Scientist: The target is a bacterial protein of the ribonuclease HI family, or possibly one domain of it, and the binder is a 94-residue minibinder.

Target sequence: MTQALKIFCDGGARGNPGPAAIGFVIYNQQGELIHRQGIAIGKATNNVAEYQGVIHSLKWLKQNYLNKYKPTMINFNLDSKLVVNQLSGLFKIKKPHLQKLVLLIKQLERELVVPVTYCYIPREKNYLADQLLNQALDQLMS

Starting binder: QEEEKLRKTVRKLEKKYEKIEEKYPALRKIFERFFKMLKKLKVSEDQIEVIYFAMEFMDLLLKDFMEAAEKGEEPSKQDLAFINDIFRVLEAQQ

The two are predicted to dock like this:
Amino acid sequence: MTQALKIFCDGGARGNPGPAAIGFVIYNQQGELIHRQGIAIGKATNNVAEYQGVIHSLKWLKQNYLNKYKPTMINFNLDSKLVVNQLSGLFKIKKPHLQKLVLLIKQLERELVVPVTYCYIPREKNYLADQLLNQALDQLMS
Amino acid sequence: QEEEKLRKTVRKLEKKYEKIEEKYPALRKIFERFFKMLKKLKVSEDQIEVIYFAMEFMDLLLKDFMEAAEKGEEPSKQDLAFINDIFRVLEAQQ
Repeated sequence: MTQALKIFCDGGARGNPGPAAIGFVIYNQQGELIHRQGIAIGKATNNVAEYQGVIHSLKWLKQNYLNKYKPTMINFNLDSKLVVNQLSGLFKIKKPHLQKLVLLIKQLERELVVPVTYCYIPREKNYLADQLLNQALDQLMS
Repeated sequence: QEEEKLRKTVRKLEKKYEKIEEKYPALRKIFERFFKMLKKLKVSEDQIEVIYFAMEFMDLLLKDFMEAAEKGEEPSKQDLAFINDIFRVLEAQQ
């Protein structure tokens, strides 16, 4: 049984809505890099992009990592308290388009069968995820 | 027309549930509550997409329950948590 995974992810848009991207970085418990990626996701709001960051991270793990390894848990580090509380089941989500994203995330959590948790971190501690998303947007616009 | 499509989708889910109903009697109250909730929902344009999305996920869950029943397995803790997530979304539509 492998150890816990730590994920830092973020999403953002240039404009709200505007061209958007996500970035995520996956480490094992020893701090060794497993994967990092930035992905342009088309036009979105900042809030939608943040949920999409979680979605892309979970899909990557399901497709590329969990067929070989079974971590004890997956811990997401996010710089949005709202997203953390909504994904942790503490806040209601009233907007239908966000409700759909949350349900998709919860289905992905079910499919992984590995415990998933969400923790808030200050924005400055999420700089690699932010860098990756901005690199993806820069490449799209060049 | 959207109301007709919704009722057809609900009926498909009921048929899938009926296939496993006797194998998982502990889940009977949960699914009866789910279908009762769907029958009482008022269909509106801003809510219809999330309702269909929630039902699509329940359809996937029923498929997994059918497979588990064939293996003599019980629903997982994650499956039960996901049912609660679906209910929270649907209750927000009332």

What is the site like?

Colleague: It is a helical stretch of the target, from Pro96 to Glu111, with flanking loops. All structures and outcomes here are computed, and none has experimental support. The starting binder has no reliable pose, so it has no contacts to name.

Scientist: Mutations are always in the binder, and the residues they touch are the target's. The first step is Val50→Glu in helix 3 and Asp79→Arg in helix 4. Would that compromise the binder's hold?

Colleague: Yes, the predicted hold weakens. The variant has no reliable pose either, so contacts cannot explain why. The starting design remains the current lead.

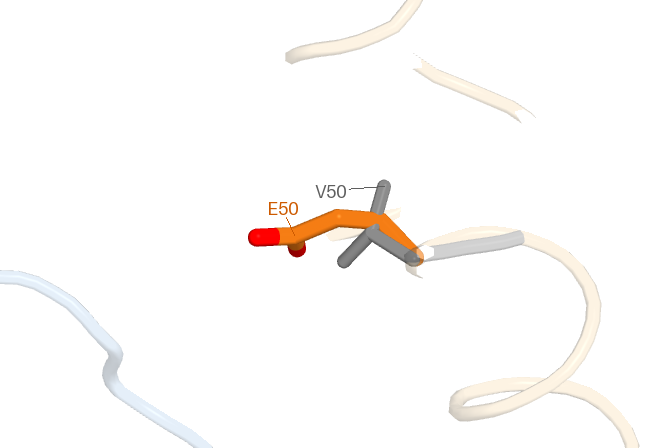
Val50→Glu, with the old binder overlaid on the new pose and no target residue near enough to draw; close-ups show old side chains gray, new ones orange and target residues blue. The close-ups each come from a single predicted structure, whose polar contacts are dashed; some don't hold up in repeat predictions, and the text doesn't count them.

Scientist: Would you expect Phe57→Trp in helix 3, with Gln78→Phe, Asp85→Leu and Gln93→Asn in helix 4, to destabilise the complex?

Colleague: Yes, it is likely destabilised. The placement stays uncertain despite the added hydrophobic surface, and these mutations are dropped.

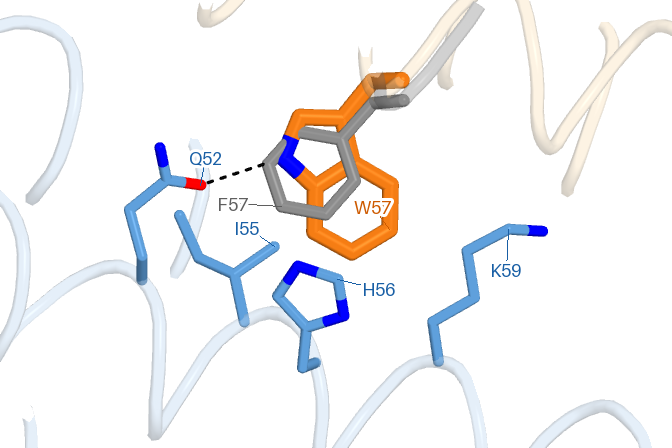
Phe57→Trp, the old binder overlaid on the new pose, near target Gln52, Ile55, His56 and Lys59.

Scientist: Would swapping the current lead for a variant with Met55→Leu in helix 3 and Asp79→Asn in helix 4 improve our hit?

Colleague: Yes, a predicted improvement, and both are kept. A credible pose appears, with Asn79 hydrogen-bonding to Arg110, whose guanidinium suits an amide oxygen. Leu55 makes no lasting target contact but might help the binder's own packing, so the credit cannot be divided.

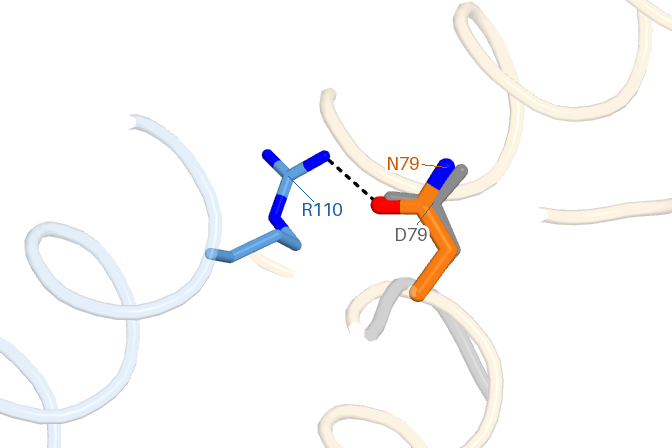
Asp79→Asn with target Arg110.

Scientist: Next come Leu6→Ile and Arg7→Leu in helix 1, clear of the target, with Asp85→Thr and Ile86→Leu in helix 4. Asp85 rests against Lys106, and Ile86 grazes Leu103. Is binding up, down or flat?

Colleague: Sharply down in the prediction, with no dependable pose. Threonine removes a negative charge beside Lys106, which may matter, though the other mutations could disturb the fold. The current lead stays.

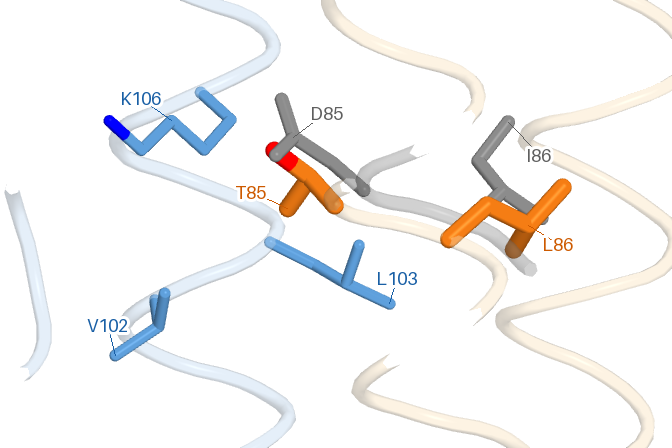
Asp85→Thr and Ile86→Leu, overlaid on the earlier pose, with target Val102, Leu103 and Lys106.

Scientist: Evaluate Val50→Ile, Leu60→Tyr and Arg88→Lys. Val50 sits against Pro96 and Lys100, Leu60 in helix 3 brushes Gln107 and Arg110, and Arg88 in helix 4 just reaches Gly89. Better binder, worse or equivalent?

Colleague: A much worse binder, as modelled, and it is discarded. The pose becomes uncertain. Extra bulk at 50 or 60 could crowd the target helix, but neither is tested alone.

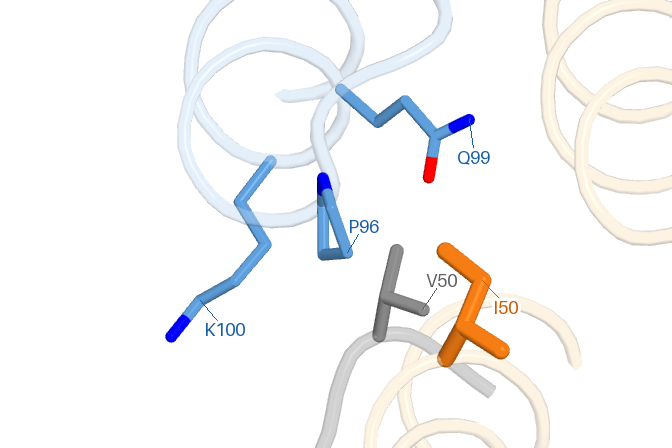
Val50→Ile, overlaid on the earlier pose, with target Pro96, Gln99 and Lys100.

Scientist: Loop residue Asp46 skims Pro96. Asp64 in helix 3 forms a salt bridge with Arg110, and Asn79 hydrogen-bonds to it. Would Asp46→Ile, Asp64→Met and Asn79→Tyr compromise the hold?

Colleague: Yes, likely severely, so they are dropped. No convincing pose remains. Methionine cannot pair with the arginine's charge, and tyrosine is far longer than asparagine, so Arg110 plausibly loses its polar partners.

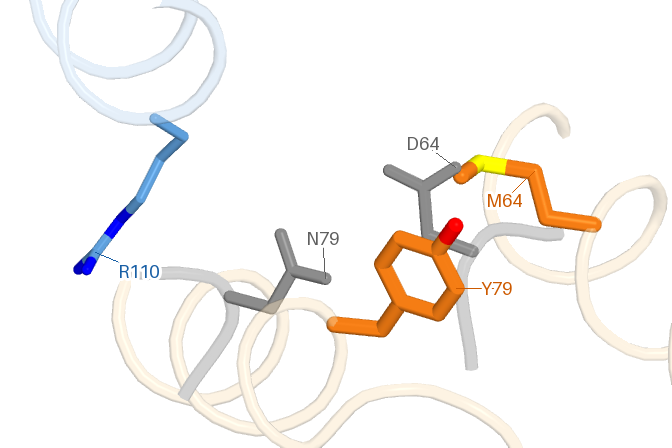
Asn79→Tyr and Asp64→Met with target Arg110.

Scientist: Take Val50→Ala, Phe53→Leu, Phe57→Tyr and Asn79→Arg. Besides the contacts of Val50 and Asn79, this involves Phe53 lying against Lys100 and Leu103, and Phe57 against Leu103, Leu104 and Gln107. Would the complex be destabilised?

Colleague: Yes, greatly, by prediction, and the current lead stands. The binder no longer settles in place. Smaller residues at 50 and 53 probably cover less hydrophobic surface, while Arg79 would face another positive charge in Arg110.

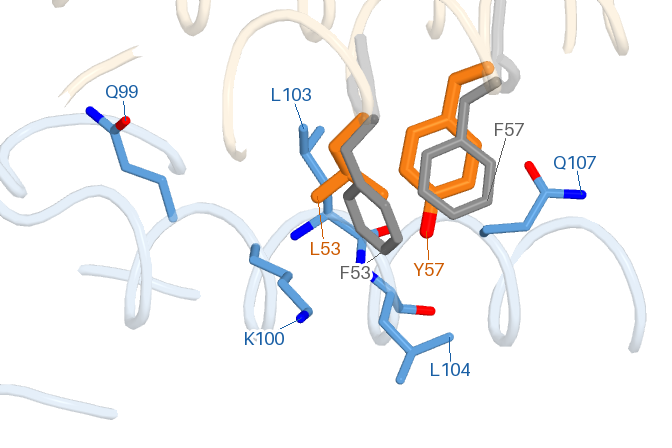
Phe57→Tyr and Phe53→Leu with target Lys100, Leu103, Leu104 and Gln107.

Scientist: Would a variant with Gln47→Asn, Phe57→Leu and Lys77→Pro improve our hit? Phe57 covers that same patch, while Gln47 in helix 3 and Lys77 in helix 4 have no regular target contact.

Colleague: Yes, a computed improvement, and it becomes the current lead. Asn47 now meets Pro96. Leu57 keeps Leu103 and Gln107, Phe53 takes over Leu104, and Val50 gains Gln99. The smaller leucine may let helix 3 seat more closely. Pro77 stays off the target, though proline can suit the start of a helix. Any of these could contribute.

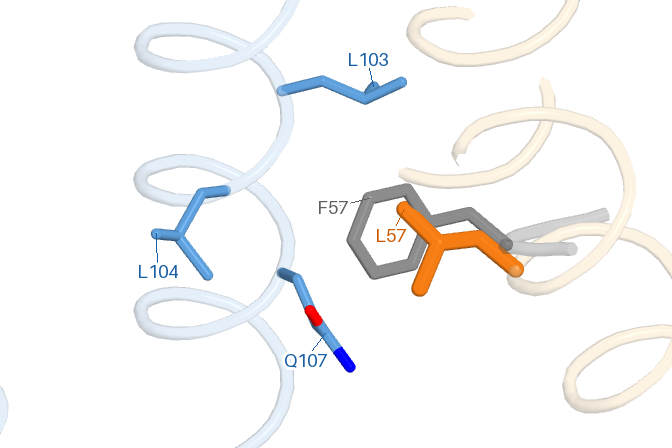
Phe57→Leu with target Leu103, Leu104 and Gln107.

Scientist: Now Phe53→Met, Asp64→Asn, Phe82→Gln and Asn84→Asp. Phe53 spans Lys100, Leu103 and Leu104, and Asp64 pairs with Arg110. In helix 4, Phe82 lies along Lys106, Gln107 and Arg110, while Asn84 has no steady partner. Up, down or flat?

Colleague: Far down, as predicted, with no trustworthy pose, so none is kept. Removing the aromatic rings and the salt bridge together probably strips away much of the interface.

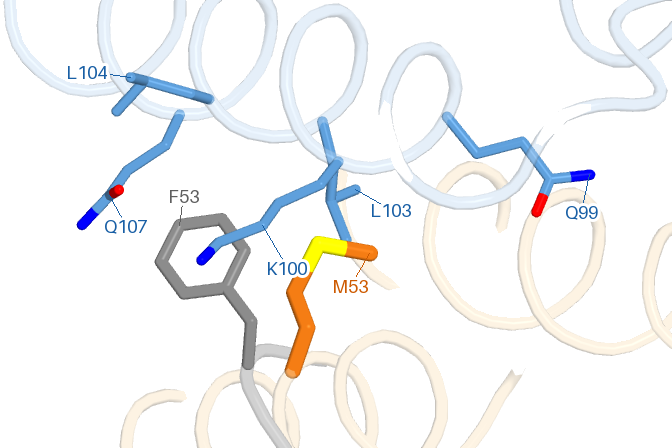
Phe53→Met, overlaid on the earlier pose, with target Lys100, Leu103 and Leu104.

Scientist: How do you rate Val50→Ile with Asn79→Gln: better, worse or equivalent? Val50 now touches Pro96, Gln99 and Lys100, and Asn79 still bonds to Arg110.

Colleague: Much worse in predicted binding, and not carried forward. The pose survives, and Ile50 keeps valine's partners, but Gln79 only grazes Arg110. One extra methylene may put the amide out of position for the hydrogen bond, although isoleucine is not cleared of blame.

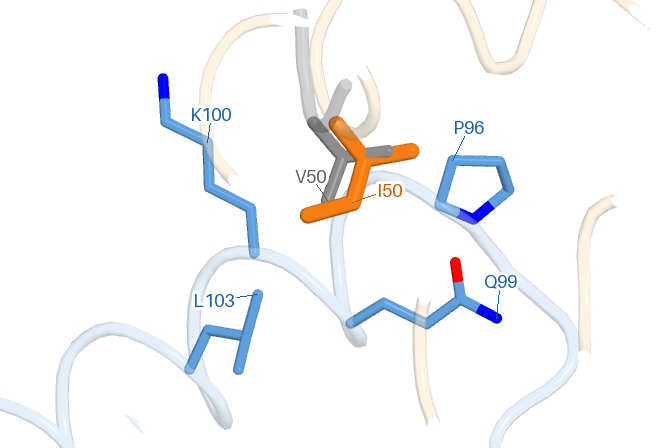
Val50→Ile with target Pro96, Gln99, Lys100 and Leu103.

Scientist: Would Val50→Tyr, Leu57→Tyr and Gln78→Glu compromise the hold? Val50 has those same partners, Leu57 contacts Leu103 and Gln107, and Gln78 has no stable contact.

Colleague: Yes, the modelled hold is far weaker, and the current lead stays. The placement turns unreliable, perhaps because tyrosine rings are too large where compact aliphatic side chains fit.

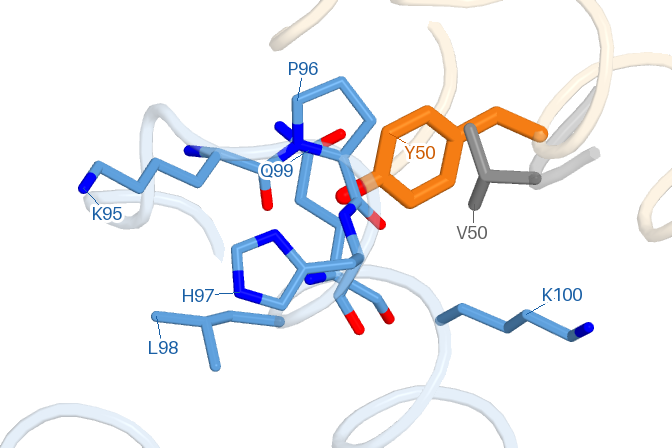
Val50→Tyr, overlaid on the earlier pose, with target Pro96, Gln99 and Lys100.

Scientist: Would you expect Phe53→Trp and Asp85→Tyr to destabilise the complex? Phe53 covers Lys100, Leu103 and Leu104, while Asp85 now lightly touches Leu103 and Lys106.

Colleague: Yes, likely by a wide margin, so both are rejected. There is no clear pose. Tryptophan may overfill the space at 53, and tyrosine adds bulk while removing the charge near Lys106.

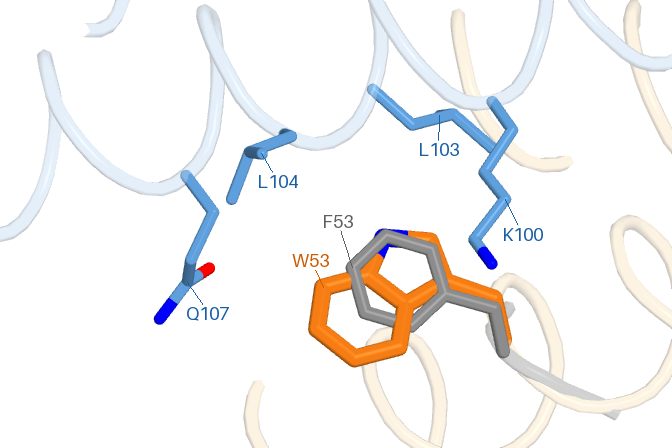
Phe53→Trp with target Lys100, Leu103, Leu104 and Gln107.

Scientist: Would switching to Asp85→Lys, Arg88→Lys and Val89→Ile, all in helix 4, improve our hit? Asp85 is near Lys106, Arg88 currently has no firm contact, and Val89 presses on Leu103.

Colleague: No, a large predicted setback, and we keep the current lead. The pose is lost. Lys85 may be repelled by Lys106, and Ile89 may crowd Leu103.

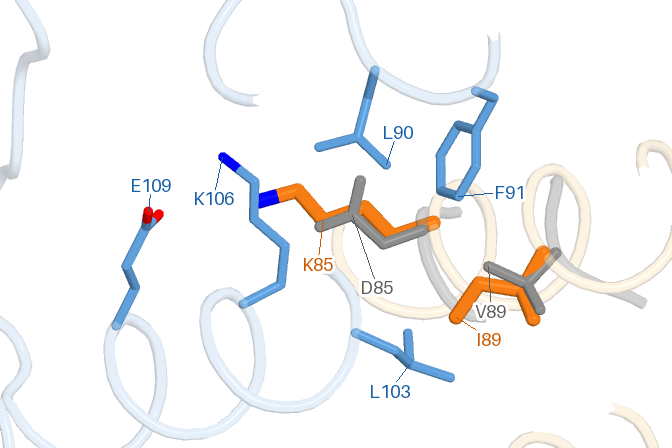
Asp85→Lys and Val89→Ile, overlaid on the earlier pose, with target Phe91, Leu103 and Lys106.

Scientist: Consider Phe53→Trp, Ala54→Leu, Gln78→Ala and Phe82→Leu. Both phenylalanines lie against the target helix, Ala54 in helix 3 just reaches Leu103, and Gln78 is free. Up, down or flat?

Colleague: Steeply down, as computed, with no settled pose, and the set is dropped. Tryptophan at 53 again accompanies a loss, and leucine may cover Lys106, Gln107 and Arg110 less well than Phe82. This says little about position 54 by itself.

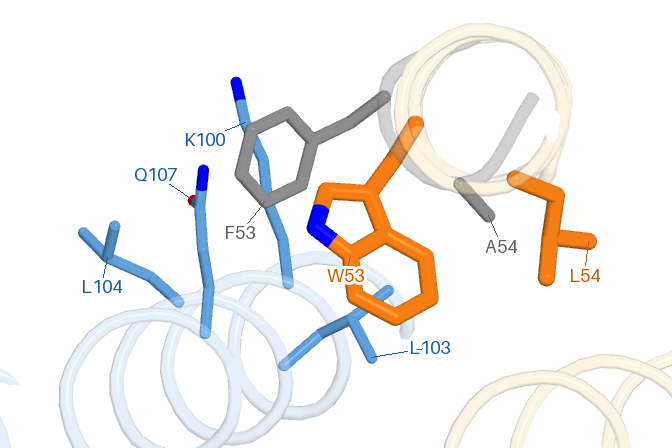
Phe53→Trp and Ala54→Leu, overlaid on the earlier pose, with target Lys100, Leu103, Leu104 and Gln107.

Scientist: Evaluate Asp46→Phe with Leu57→Asn. Asp46 skims Pro96, and Leu57 rests on Leu103 and Gln107. Better, worse or equivalent?

Colleague: A far worse binder by prediction, so neither stays. Its position becomes uncertain. Burying a polar amide against Leu103 is probably costly, and a phenyl ring in the loop may not help.

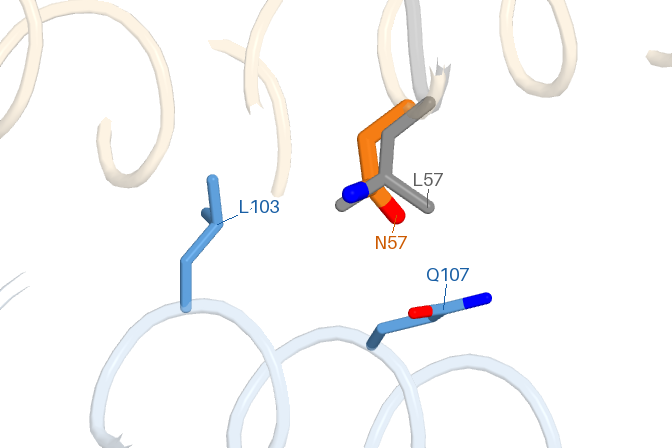
Leu57→Asn with target Leu103 and Gln107.

Scientist: Would Ala54→His, Leu57→Glu, Gln78→Met and Asn79→Gln compromise the hold? Ala54 and Leu57 face Leu103, Gln78 is unengaged, and Asn79 bonds to Arg110.

Colleague: Yes, probably badly, and the current lead is unchanged. No credible pose emerges. Polar or charged groups beside Leu103 would give up water for little return, and Gln79 has already appeared in a losing variant.

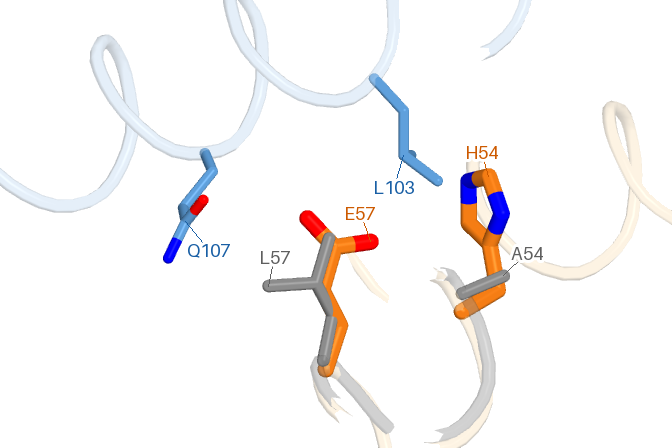
Leu57→Glu and Ala54→His, overlaid on the earlier pose, with target Leu103 and Gln107.

Scientist: At the end of helix 4, Ala92 grazes Gln99 and Gln93 hydrogen-bonds to it. Would you expect Ala92→Met and Gln93→Asn to destabilise the complex?

Colleague: No, it is likely stabilised, and both carry forward. The binder's Met92 reaches the target's Lys92, Ile93 and Gln99. Asn93 preserves the hydrogen bond, and Arg88 now lies against Gly89. Methionine's long, flexible side chain plausibly extends the interface onto the target loop, though it is not tested alone.

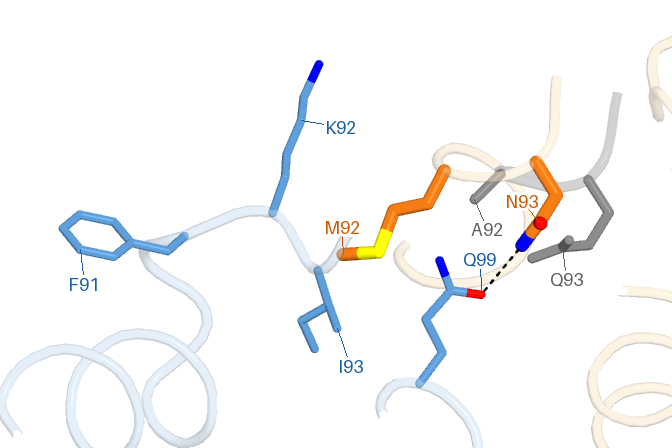
Ala92→Met and Gln93→Asn with target Phe91, Lys92, Ile93 and Gln99.

Scientist: Would adopting Asp46→Glu, Ala54→Ile, Leu60→Glu and Ser76→Arg improve our hit? Asp46, Ala54 and Leu60 only brush Pro96, Leu103 and Gln107 respectively, and loop residue Ser76 has no lasting contact.

Colleague: Yes, a predicted improvement, and all are kept. Ile54 packs against Leu103. Glu60 hydrogen-bonds to Gln107 and forms a salt bridge with Arg110, despite the like charge of Glu111 nearby. Glu46 still only skims Pro96, Arg76 stays off the target, and Val50 loses Pro96. Fuller packing and the new polar bonds probably outweigh the costs.

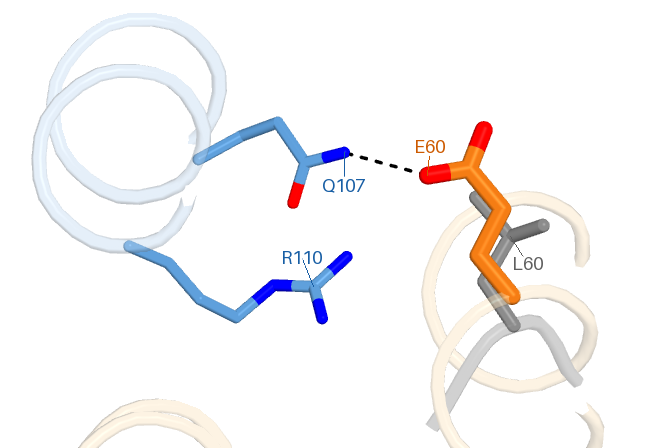
Leu60→Glu with target Gln107 and Arg110.

Scientist: Which design is best overall?

Colleague: That last one, which has a confidently modelled interface and is predicted to bind far better than the start.

Final binder: QEEEKLRKTVRKLEKKYEKIEEKYPALRKIFERFFKMLKKLKVSEENIEVIYFILELMDELLKDFMEAAEKGEEPRPQNLAFINDIFRVLEMNQ

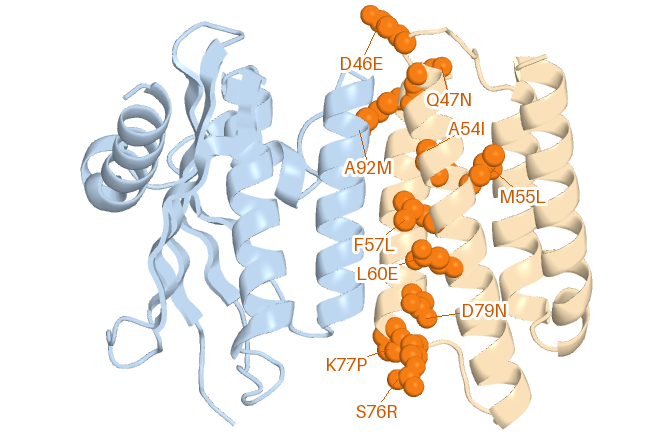
The final complex, with the target pale blue, the binder pale orange and side chains that differ from the start as orange spheres.

Scientist: So what does this target want from a binder?

Colleague: The predictions favor a fitted hydrophobic center with polar edges, supplied by helices 3 and 4. The binder's Phe53, Ile54, Leu57 and Val89 surround the target's Leu103, with Val50 against Gln99 and Lys100, and Phe82 along Lys106, Gln107 and Arg110.

The target's Arg110 suits acidic residues at binder positions 60 and 64 and a short amide at 79, with the binder's Leu61 and Gln78 packed alongside. The binder's Glu49 pairs with Lys100, and its Asp85 lies against Lys106. Toward the target loop, the predictions favor a long hydrophobic side chain at binder position 92 and an amide at 93 to bond with Gln99.

They disfavor large rings at 50 and 57, polar groups facing Leu103, positive charges facing Lys106 or Arg110, and replacing Phe53, Phe82 or Asn79. Every step combines mutations, so these preferences for individual positions remain inferences.